# A Nanobody against the Protease Prp, Swap by Swap

The target is the ribosomal processing cysteine protease Prp from a Bacillota bacterium, possibly one domain of it.

Target: MVRVEVYTDAAGKICGFAAEGHSGFAPHGQDIVCAAVSVLLQTAVLGLEEVARIVPQTNIADGYLECHIAPEQAHQPKAEAVLQTMLVGLKAVETEYSDYVKVRVSRI

Starting nanobody, numbered sequentially along the chain: QVQLVESGGGLVQAGGSLRLSCAASGSFFRLMDLGWYRQAPGKQREVVATSTNGGTTNYADSVKGRFTISRDNDKNTVDLQMNNLKPEDTADYYCRAIRYPDFGSSEEYWGQGTQVTVSS

Here is the predicted structure of the unmutated complex.
């Protein structure tokens, strides 16, 4: 199972996310569920930097991805659009593959 | 697929400087772990400097204070500035990239290398 945590501040703005694990849907290189989640998360990182002009703090490794931005950055409209779009996609994938993906939203 | 092309090698006198450059093809360069490695004749390939996707840099003890790794995510390049070169730095220098296309996998890519020769 892939577990995704999405972190929000007191105002409900996404300020970070972390993911770990494996979906178990198919072998490595053939796992469309892992690929879908990975692209959603990695595109959000790229979007923060290339679209919102925010350099996030990241840690990406085998079986793990973490991304954080400062609370004031989370309130920028472009950052909000990027991160909320990511969450919409993650929830859609969770709905379609609920045995393989779990998405949680946690207030910090 | 990621292709890596090194440039900037050559012959230099001890105490001199060289700048190596590695150009990467493809998307997702921002998300890669990058590094410079070297191999002297008859020796194992060794790490010289690394730059993680999170912005952390690390250096081999033998090159600290003399070498600087830098990345440019707009140009898809990772460079190695080599100052105060010593004959012991003579080696083939290789660019390495690690891409994380999905969870539970990593893909390692190497360039063909560029030769650095430091004469006394």
């Amino acid at each position: 199972m892939v577990r995704v945590e999405v972190y929000t501040d007191a105002a409900g703005k996404i300020c970070g996310f972390a993911a770990e694990g494996h979906s178990g849907f198919a072998p490595h290189g053939q796992d469309i569920v892992c690929a879908a989640v990975s692209v959603l998360l990695q595109t959000a990182v790229l979007g923060l930097e290339e679209v919102a002009r925010i350099v996030p703090q990241t840690n990406i490794a085998d079986g793990y991805l973490e991304c954080h931005i400062a609370p004031e950055q989370a309130h920028q409209p472009k950052a909000e659009a990027v991160l909320q779009t990511m969450l919409v996609g993650l929830k859609a994938v969770e709905t379609e593959y609920s045995d393989y993906v779990k998405v949680r939203v946690s207030r910090i | 697929q990621v292709q890596l092309v090194e440039s900037g090698g050559g012959l230099v006198q001890a105490g001199g400087s060289l700048r190596l450059s590695c150009a990467a093809s493809g998307s997702f360069f921002r998300l890669m772990d990058l590094g410079w490695y070297r191999q002297a004749p008859g020796k194992q390939r060794e790490v010289v400097a690394t730059s993680t996707n999170g912005g952390t840099t690390n250096y081999a003890d033998s090159v600290k204070g003399r070498f600087t790794i830098s990345r440019d995510n707009d140009k898809n390049t990772v460079d190695l500035q080599m100052n105060n070169l010593k004959p012991e730095d003579t080696a083939d220098y290789y660019c390495r990239a690690i891409r994380y296309p999905d969870f539970g996998s990593s893909e390692e890519y190497w360039g063909q290398g560029t030769q650095v020769t430091v004469s006394s």

The structures and outcomes below are all computed from a structural model, not measured: plausible predictions that remain unverified.

## 1. D33G

The first variant makes one swap against the starting design, the first running best. D33 sits in CDR1 and only grazes the target's I60. Glycine removes its side chain altogether.

Predicted affinity is much lower, so D33 stays. The model no longer finds a reliable placement for the binder, which leaves no new contacts to read. So slight a touch on I60 hardly explains so large a drop. Glycine is the most flexible residue, so a loosened CDR1 is a possible cause.

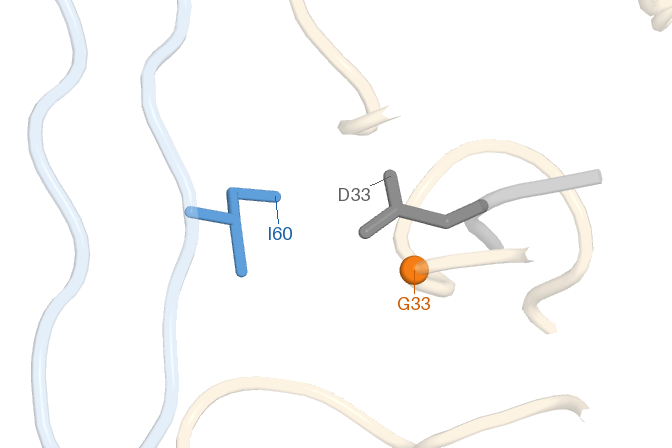
Close-up of D33G near the target's I60, with the old side chain in gray, the new one in orange and the target's residues in blue. In every panel, a dashed line is a polar contact in that particular model; the description keeps to bonds found in a majority of the models.

## 2. D102S

D102 lies in CDR3, where it packs against the target's C34. Serine is smaller and carries no charge.

Predicted affinity is higher, and S102 is carried forward in the new running best. The serine side chain hydrogen-bonds to the backbone of the target's A35, and neighboring F103 now also packs against S38. A likely reason is that a small, neutral, polar group suits this spot better than a negative charge.

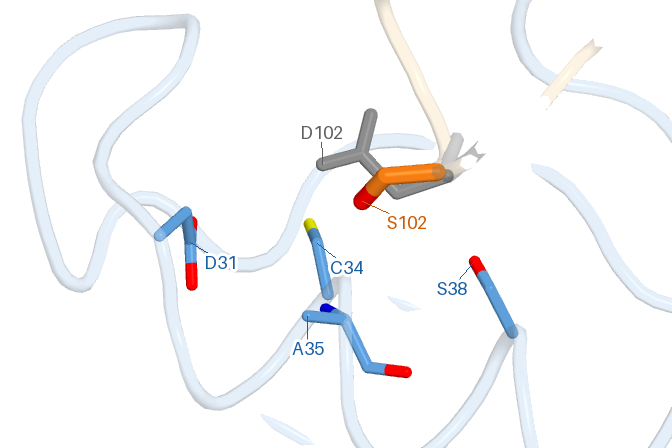
Close-up of D102S with the target's D31, C34, A35 and S38.

## 3. G54Q/Y100W/F103Q

Three swaps arrive together. In CDR2, G54 just brushes the target's T58. In CDR3, Y100 packs against I60, A61 and D62, and its backbone hydrogen-bonds to Q42. F103 nestles among V2, A19, C34, S38, L41, G63, Y64 and L65, with a backbone hydrogen bond to S38.

Predicted affinity is much lower with all three in place, and none is kept. The binder has no dependable modelled position, so the new side chains' contacts can't be read. Glutamine's polar side chain is probably a poor match for the largely greasy surroundings of F103, but the variant can't say which swap does the harm.

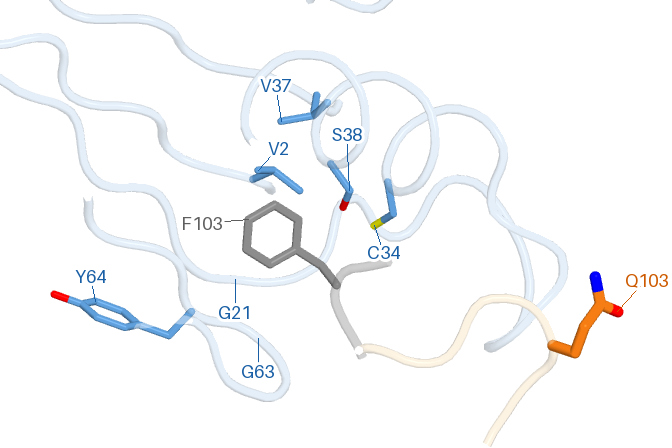
Close-up of F103Q, with the variant laid onto the earlier design's pose, showing the target's V2, G21, C34, V37, S38, G63 and Y64.

## 4. S105R

S105, further along CDR3, contributes a backbone hydrogen bond to the target's D62. The swap puts a long, positively charged side chain there.

Predicted affinity is lower, and S105 is retained. Arginine might be expected to pair with the negative D62, yet it makes only passing contact with D62, H28 and G29, and no salt bridge appears. S106 picks up hydrogen bonds to D62 through both backbone and side chain, while G104 loses its own backbone bond there. The bulk of arginine probably disturbs this part of the loop without earning a charge pair in return.

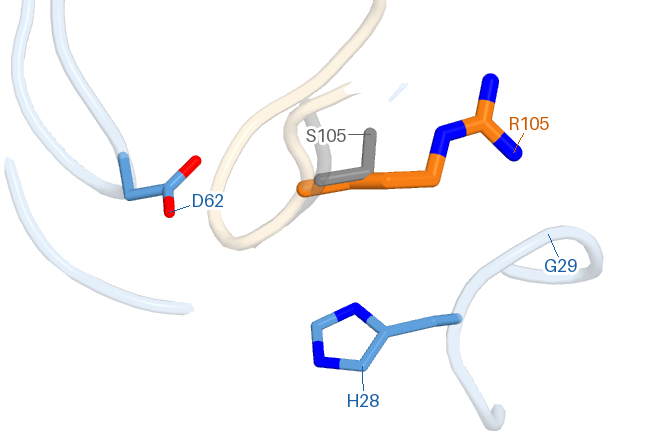
Close-up of S105R with the target's H28, G29 and D62.

## 5. L31I

L31 is a CDR1 residue packed against the target's Q42, V45, L46 and I60. Isoleucine has the same size and greasiness but a different branching.

Predicted affinity is essentially unchanged, so the running best keeps L31. The new side chain still packs against Q42, V45 and I60, though no longer against L46. Two such similar side chains can probably do much the same job here.

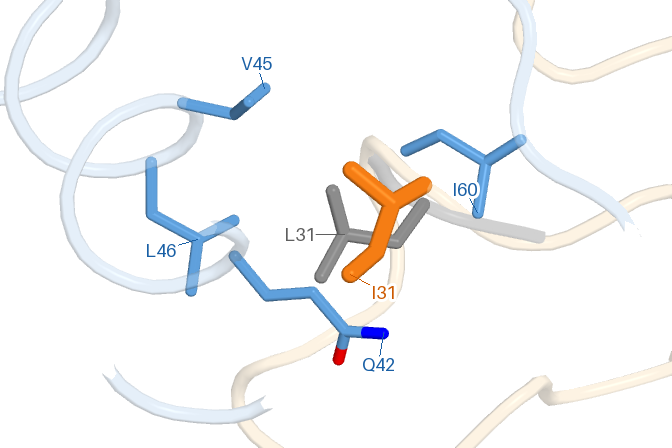
Close-up of L31I with the target's Q42, V45, L46 and I60.

## 6. F103H

This variant returns to F103 alone, with its broad packing from V2 to L65 on the target and its backbone hydrogen bond to S38. Histidine keeps a ring, but a smaller and more polar one.

Predicted affinity is lower, and F103 remains. H103 moves to new company: it packs against G29 and A35 and forms a backbone-to-backbone hydrogen bond with G29. S102 takes over the backbone bond to S38, and S106 gains bonds to D62. Against that, G104 and S105 lose their backbone bonds to D62, and Y100 no longer packs there. The added polarity is a likely reason for the loss of the greasy contacts.

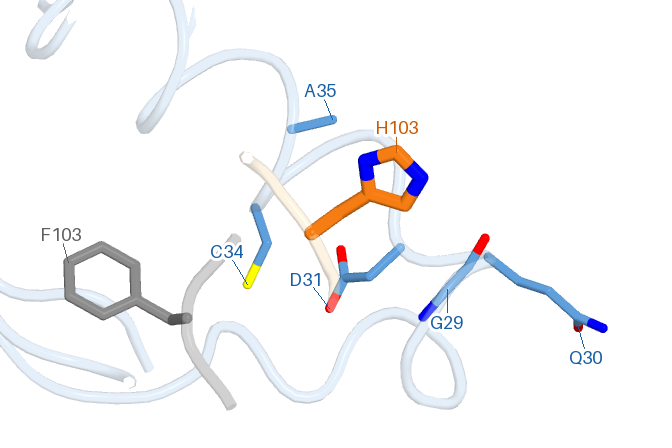
Close-up of F103H, with the old binder laid onto the new pose, showing the target's G29, Q30, D31, C34 and A35.

## 7. F28W/S105I

Two swaps come as a pair. F28, in CDR1, packs against the target's L46. S105, in CDR3, offers its backbone hydrogen bond to D62.

Higher predicted affinity follows, and both W28 and I105 enter the running best. Tryptophan packs against Q42 as well as L46. Isoleucine adds packing against H28 while keeping the backbone bond to D62. Larger nonpolar surfaces at both sites plausibly help, but the pair can't show how much each swap contributes.

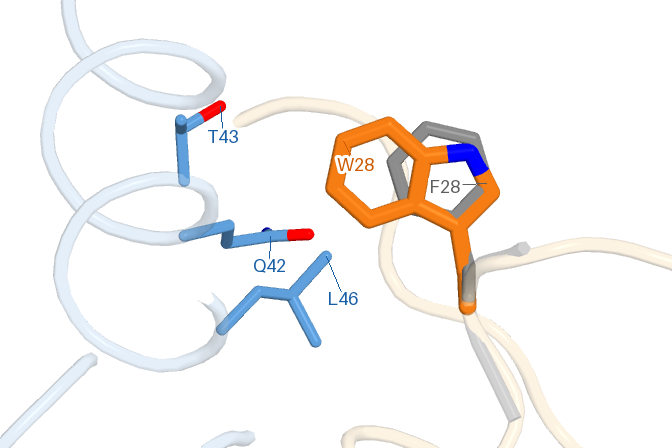
Close-up of F28W with the target's Q42, T43 and L46.

## 8. L31Q/I105L

L31 again packs against the target's Q42, V45, L46 and I60, and I105 packs against H28 with its backbone bonded to D62. The variant changes both, making position 31 polar and 105 a differently branched greasy residue.

Predicted affinity is much lower, and neither swap is adopted. Q31 hydrogen-bonds to the backbone of Q42 and still packs against I60, but loses V45 and L46. L105 keeps the bond to D62 without the packing on H28. Elsewhere, R30 no longer packs against L46, N53 gives up one of its hydrogen bonds to T58, and G54 gains a backbone bond to Q57. A long polar side chain beside V45 and L46 may be part of the cost, though I105L could share the blame.

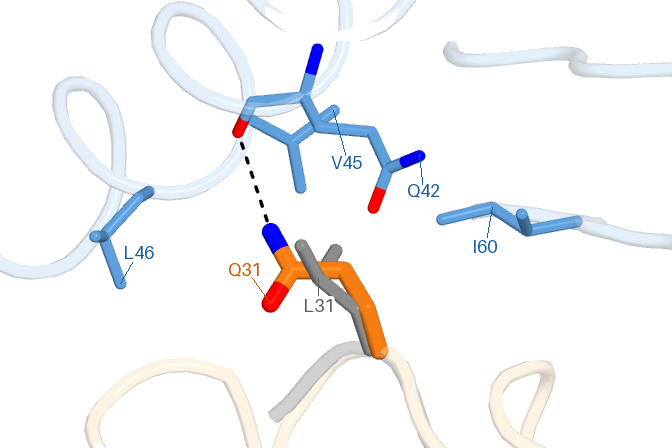
Close-up of L31Q with the target's Q42, V45, L46 and I60.

## 9. L31T/I98L/F103P

Three positions change at once. L31 has the CDR1 packing just described. I98, in CDR3, has no steady contact with the target. F103 still has its wide set of partners, V2, A19, C34, S38, L41, G63, Y64 and L65, plus the backbone bond to S38.

Predicted affinity is higher, and T31, L98 and P103 all join the running best. The contacts themselves look leaner. T31 packs only against I60, L98 still touches nothing steadily, and P103 packs against C34 and G63 with a backbone hydrogen bond to H28. R30 gains packing on V45, while S102 loses its bond to A35 and I105 its backbone bond to D62. Proline's rigidity may help hold CDR3 in shape, but the contacts don't settle the matter, and no one swap can take the credit.

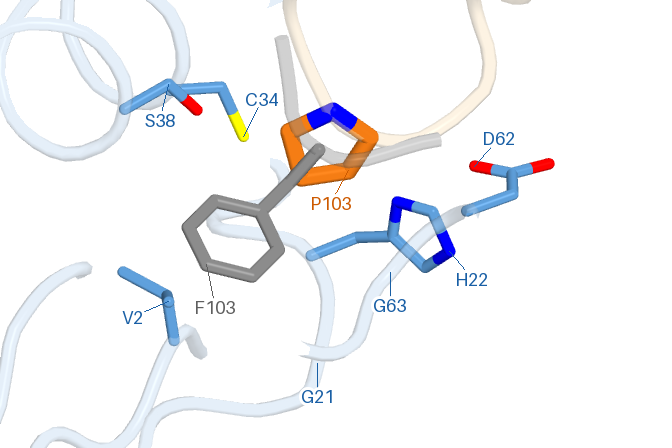
Close-up of F103P with the target's V2, G21, H22, C34, S38, D62 and G63.

## 10. W28F/P101D/S102M

W28 packs against the target's Q42 and L46. P101 and S102, neighbors in CDR3, touch only lightly: P101 near S38 and Q42, S102 near C34, A35, S38 and D62.

With these three swaps, predicted affinity is much lower, and the running best stands. Yet several contacts multiply. F28 reaches V39 along with Q42 and L46. M102 packs against A19, S38, Y64 and L65 and has backbone hydrogen bonds to S38, while T31 adds packing on Q42 and V45 and a hydrogen bond to Q42. D101 merely grazes S38. The listed losses are R30's packing on E49 and G104's backbone bond to D62. These contacts don't explain so large a drop, and the three swaps can't be separated.

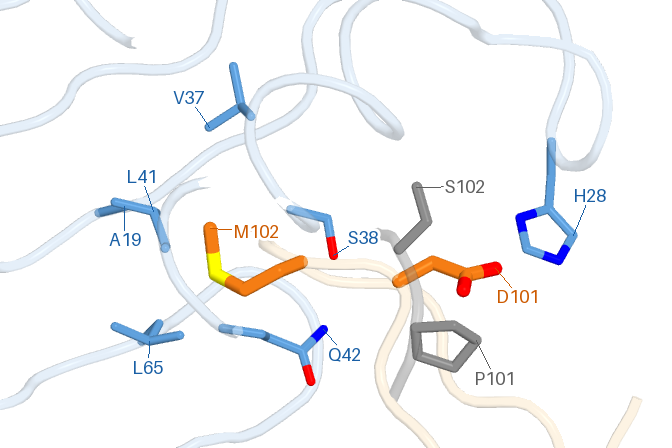
Close-up of S102M and P101D with the target's A19, H28, V37, S38, L41, Q42 and L65.

## 11. R30I/N53D

Both positions are busy. R30, in CDR1, packs against the target's V45, L46 and E49, forms a salt bridge with E49, and hydrogen-bonds to T58 and the backbone of P56. N53, in CDR2, packs against I60, bonds to its backbone, and holds T58 through both backbone and side chain.

Predicted affinity is much lower, and R30 and N53 are both retained. The binder's modelled placement is no longer trustworthy, so nothing can be said about new contacts. Isoleucine has no charge with which to pair with E49, a likely part of the loss; the share due to N53D is unknown.

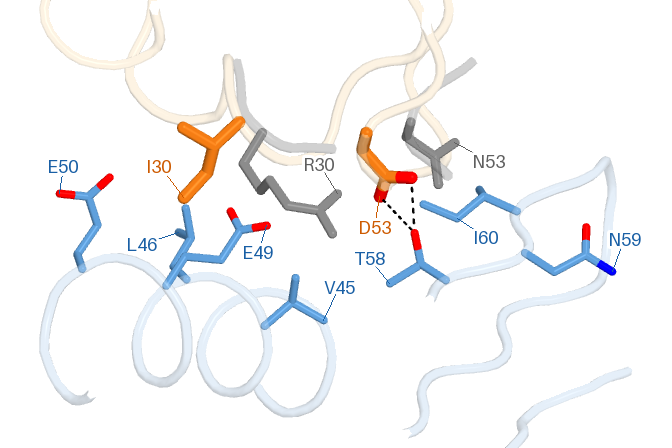
Close-up of R30I and N53D with the target's V45, L46, E49, E50, T58, N59 and I60.

## 12. P103A/G104I

P103 packs against the target's C34 and G63, with a backbone hydrogen bond to H28. Next to it, G104 gives a backbone hydrogen bond to D62. The variant trades proline for a small, more flexible residue and glycine for a bulky one.

Predicted affinity is much lower, and P103 and G104 stay. No credible pose emerges from the model. Isoleucine may simply be too large where glycine has no side chain at all, but the loss of proline is an equally open explanation.

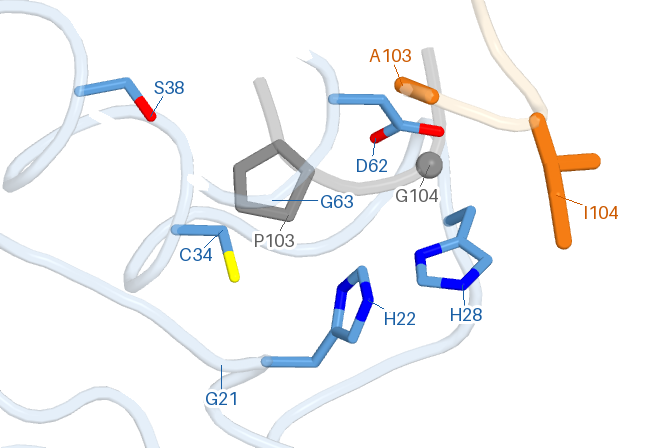
Close-up of P103A and G104I, with the variant laid onto the earlier design's pose, showing the target's G21, H22, H28, C34, S38, D62 and G63.

## 13. Y100F/P101I

Y100 packs against the target's I60, A61 and D62 and hydrogen-bonds to Q42 through its backbone. P101 lightly touches S38 and Q42. Phenylalanine differs from tyrosine only in lacking the hydroxyl.

Predicted affinity is much lower, and neither swap is kept. The binder shifts on the target. F100 keeps the bond to Q42 but packs against L41, Q42, I60, G63, Y64 and L65, and I101 gains a backbone bond to S38. R30 adds a salt bridge to E50 but loses its bonds to P56 and T58 and its packing on V45. Without its polar hydroxyl, the ring may favor greasier surroundings, though P101I could also drive the shift.

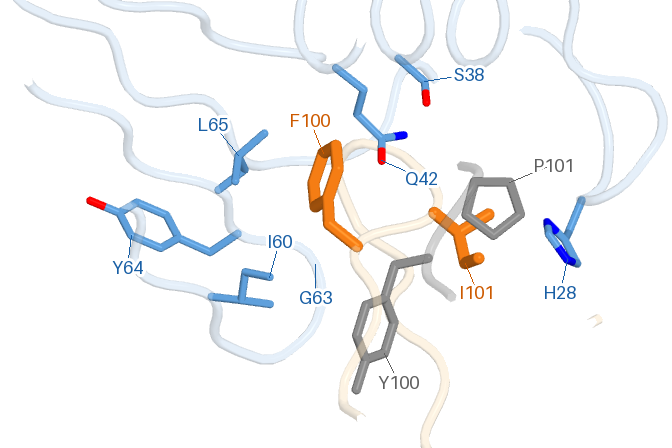
Close-up of Y100F and P101I with the target's H28, S38, Q42, I60, G63, Y64 and L65.

## 14. Y100I/G104T

Here Y100, with the same contacts on the target's I60, A61, D62 and Q42, becomes a branched aliphatic residue. G104, with its backbone bond to D62, gains a side chain.

Predicted affinity is much lower again, so Y100 and G104 remain. The model gives no pose firm enough to interpret. Isoleucine lacks both the aromatic ring and the hydroxyl of tyrosine, a probable handicap, but G104T is not ruled out as a cause.

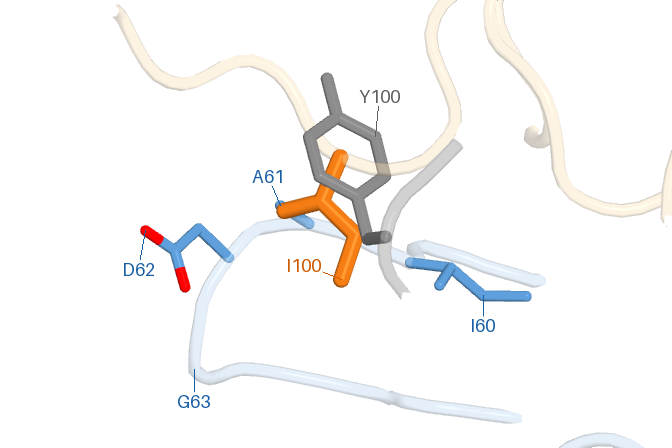
Close-up of Y100I, with the variant laid onto the earlier design's pose, showing the target's I60, A61, D62 and G63.

## 15. P103S

This swap tests P103 alone, the residue that packs against the target's C34 and G63 and hydrogen-bonds through its backbone to H28. Serine is small, polar and more flexible.

Predicted affinity is much lower, and P103 holds its place. The binder again lacks a well-defined modelled position. With only one swap made, the drop belongs to this position; losing proline's stiffness and nonpolar surface is the likely reason.

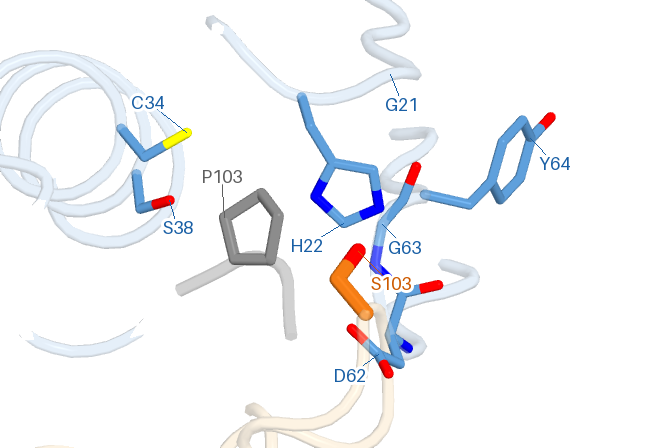
Close-up of P103S, with the variant laid onto the earlier design's pose, showing the target's G21, H22, C34, S38, D62, G63 and Y64.

## 16. Y100L

Y100 changes by itself, from an aromatic residue with a hydroxyl to a purely aliphatic one. Its starting contacts are packing on the target's I60, A61 and D62 and the backbone bond to Q42.

Predicted affinity is much lower, and Y100 is kept. The model can't place this binder with confidence either. Leucine is greasy enough for I60 but offers neither ring nor hydroxyl, which probably matters here.

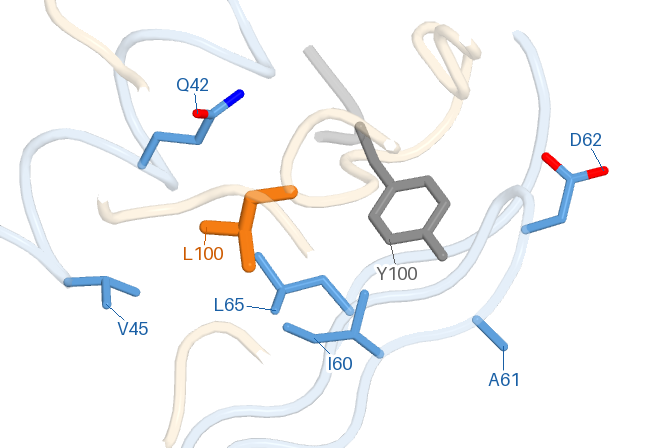
Close-up of Y100L with the target's Q42, V45, I60, A61, D62 and L65.

## The best design

The overall best is the variant from section 9, which carries F28W, L31T, I98L, D102S, F103P and S105I. Its predicted affinity is far higher than the starting design's, and its modelled interface is confident.

Best design: QVQLVESGGGLVQAGGSLRLSCAASGSWFRTMDLGWYRQAPGKQREVVATSTNGGTTNYADSVKGRFTISRDNDKNTVDLQMNNLKPEDTADYYCRALRYPSPGISEEYWGQGTQVTVSS

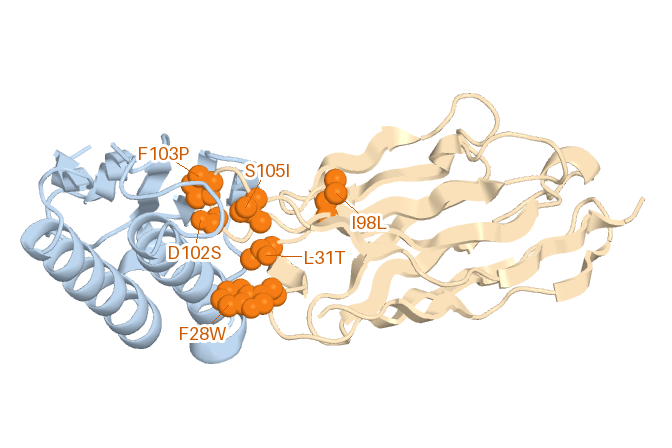
The whole final complex, with the target in pale blue, the binder in pale orange and the side chains that differ from the start as orange spheres.

## What this target wants from a binder

The predictions favor a CDR3 anchored by Y100 beside the target's I60, A61 and D62. Leucine alone is much worse there, and tryptophan, phenylalanine and isoleucine all appear in failing combinations. An aromatic ring with a hydroxyl is the safest choice.

At 103, proline is favored beside C34 and G63. Serine alone is much worse, and histidine is worse than the original phenylalanine. G104 is best left as glycine, although its replacements were never tested alone. A small, neutral serine at 102 is preferred to aspartate. At 105, arginine is unfavorable, while isoleucine near H28 looks promising, with its benefit shared with F28W.

In CDR1, R30 suits the acidic E49, and a broad aromatic at 28 suits Q42 and L46. Position 31 accepts leucine or isoleucine equally; threonine is present in the best design, but its own effect is unknown. D33 should stay, even though its contact is slight. In CDR2, N53 holds T58 and I60 and is worth keeping, though it was changed only together with R30.

Two framework residues also contribute in the final model: N73 hydrogen-bonds to E49, and D74 forms a salt bridge with R53.

What to avoid, then, is flexibility at 33 and 103, loss of the tyrosine at 100, and a long charged side chain at 105. Nor should contacts simply be counted: the variant in section 10 gains many and is still predicted to bind much more weakly.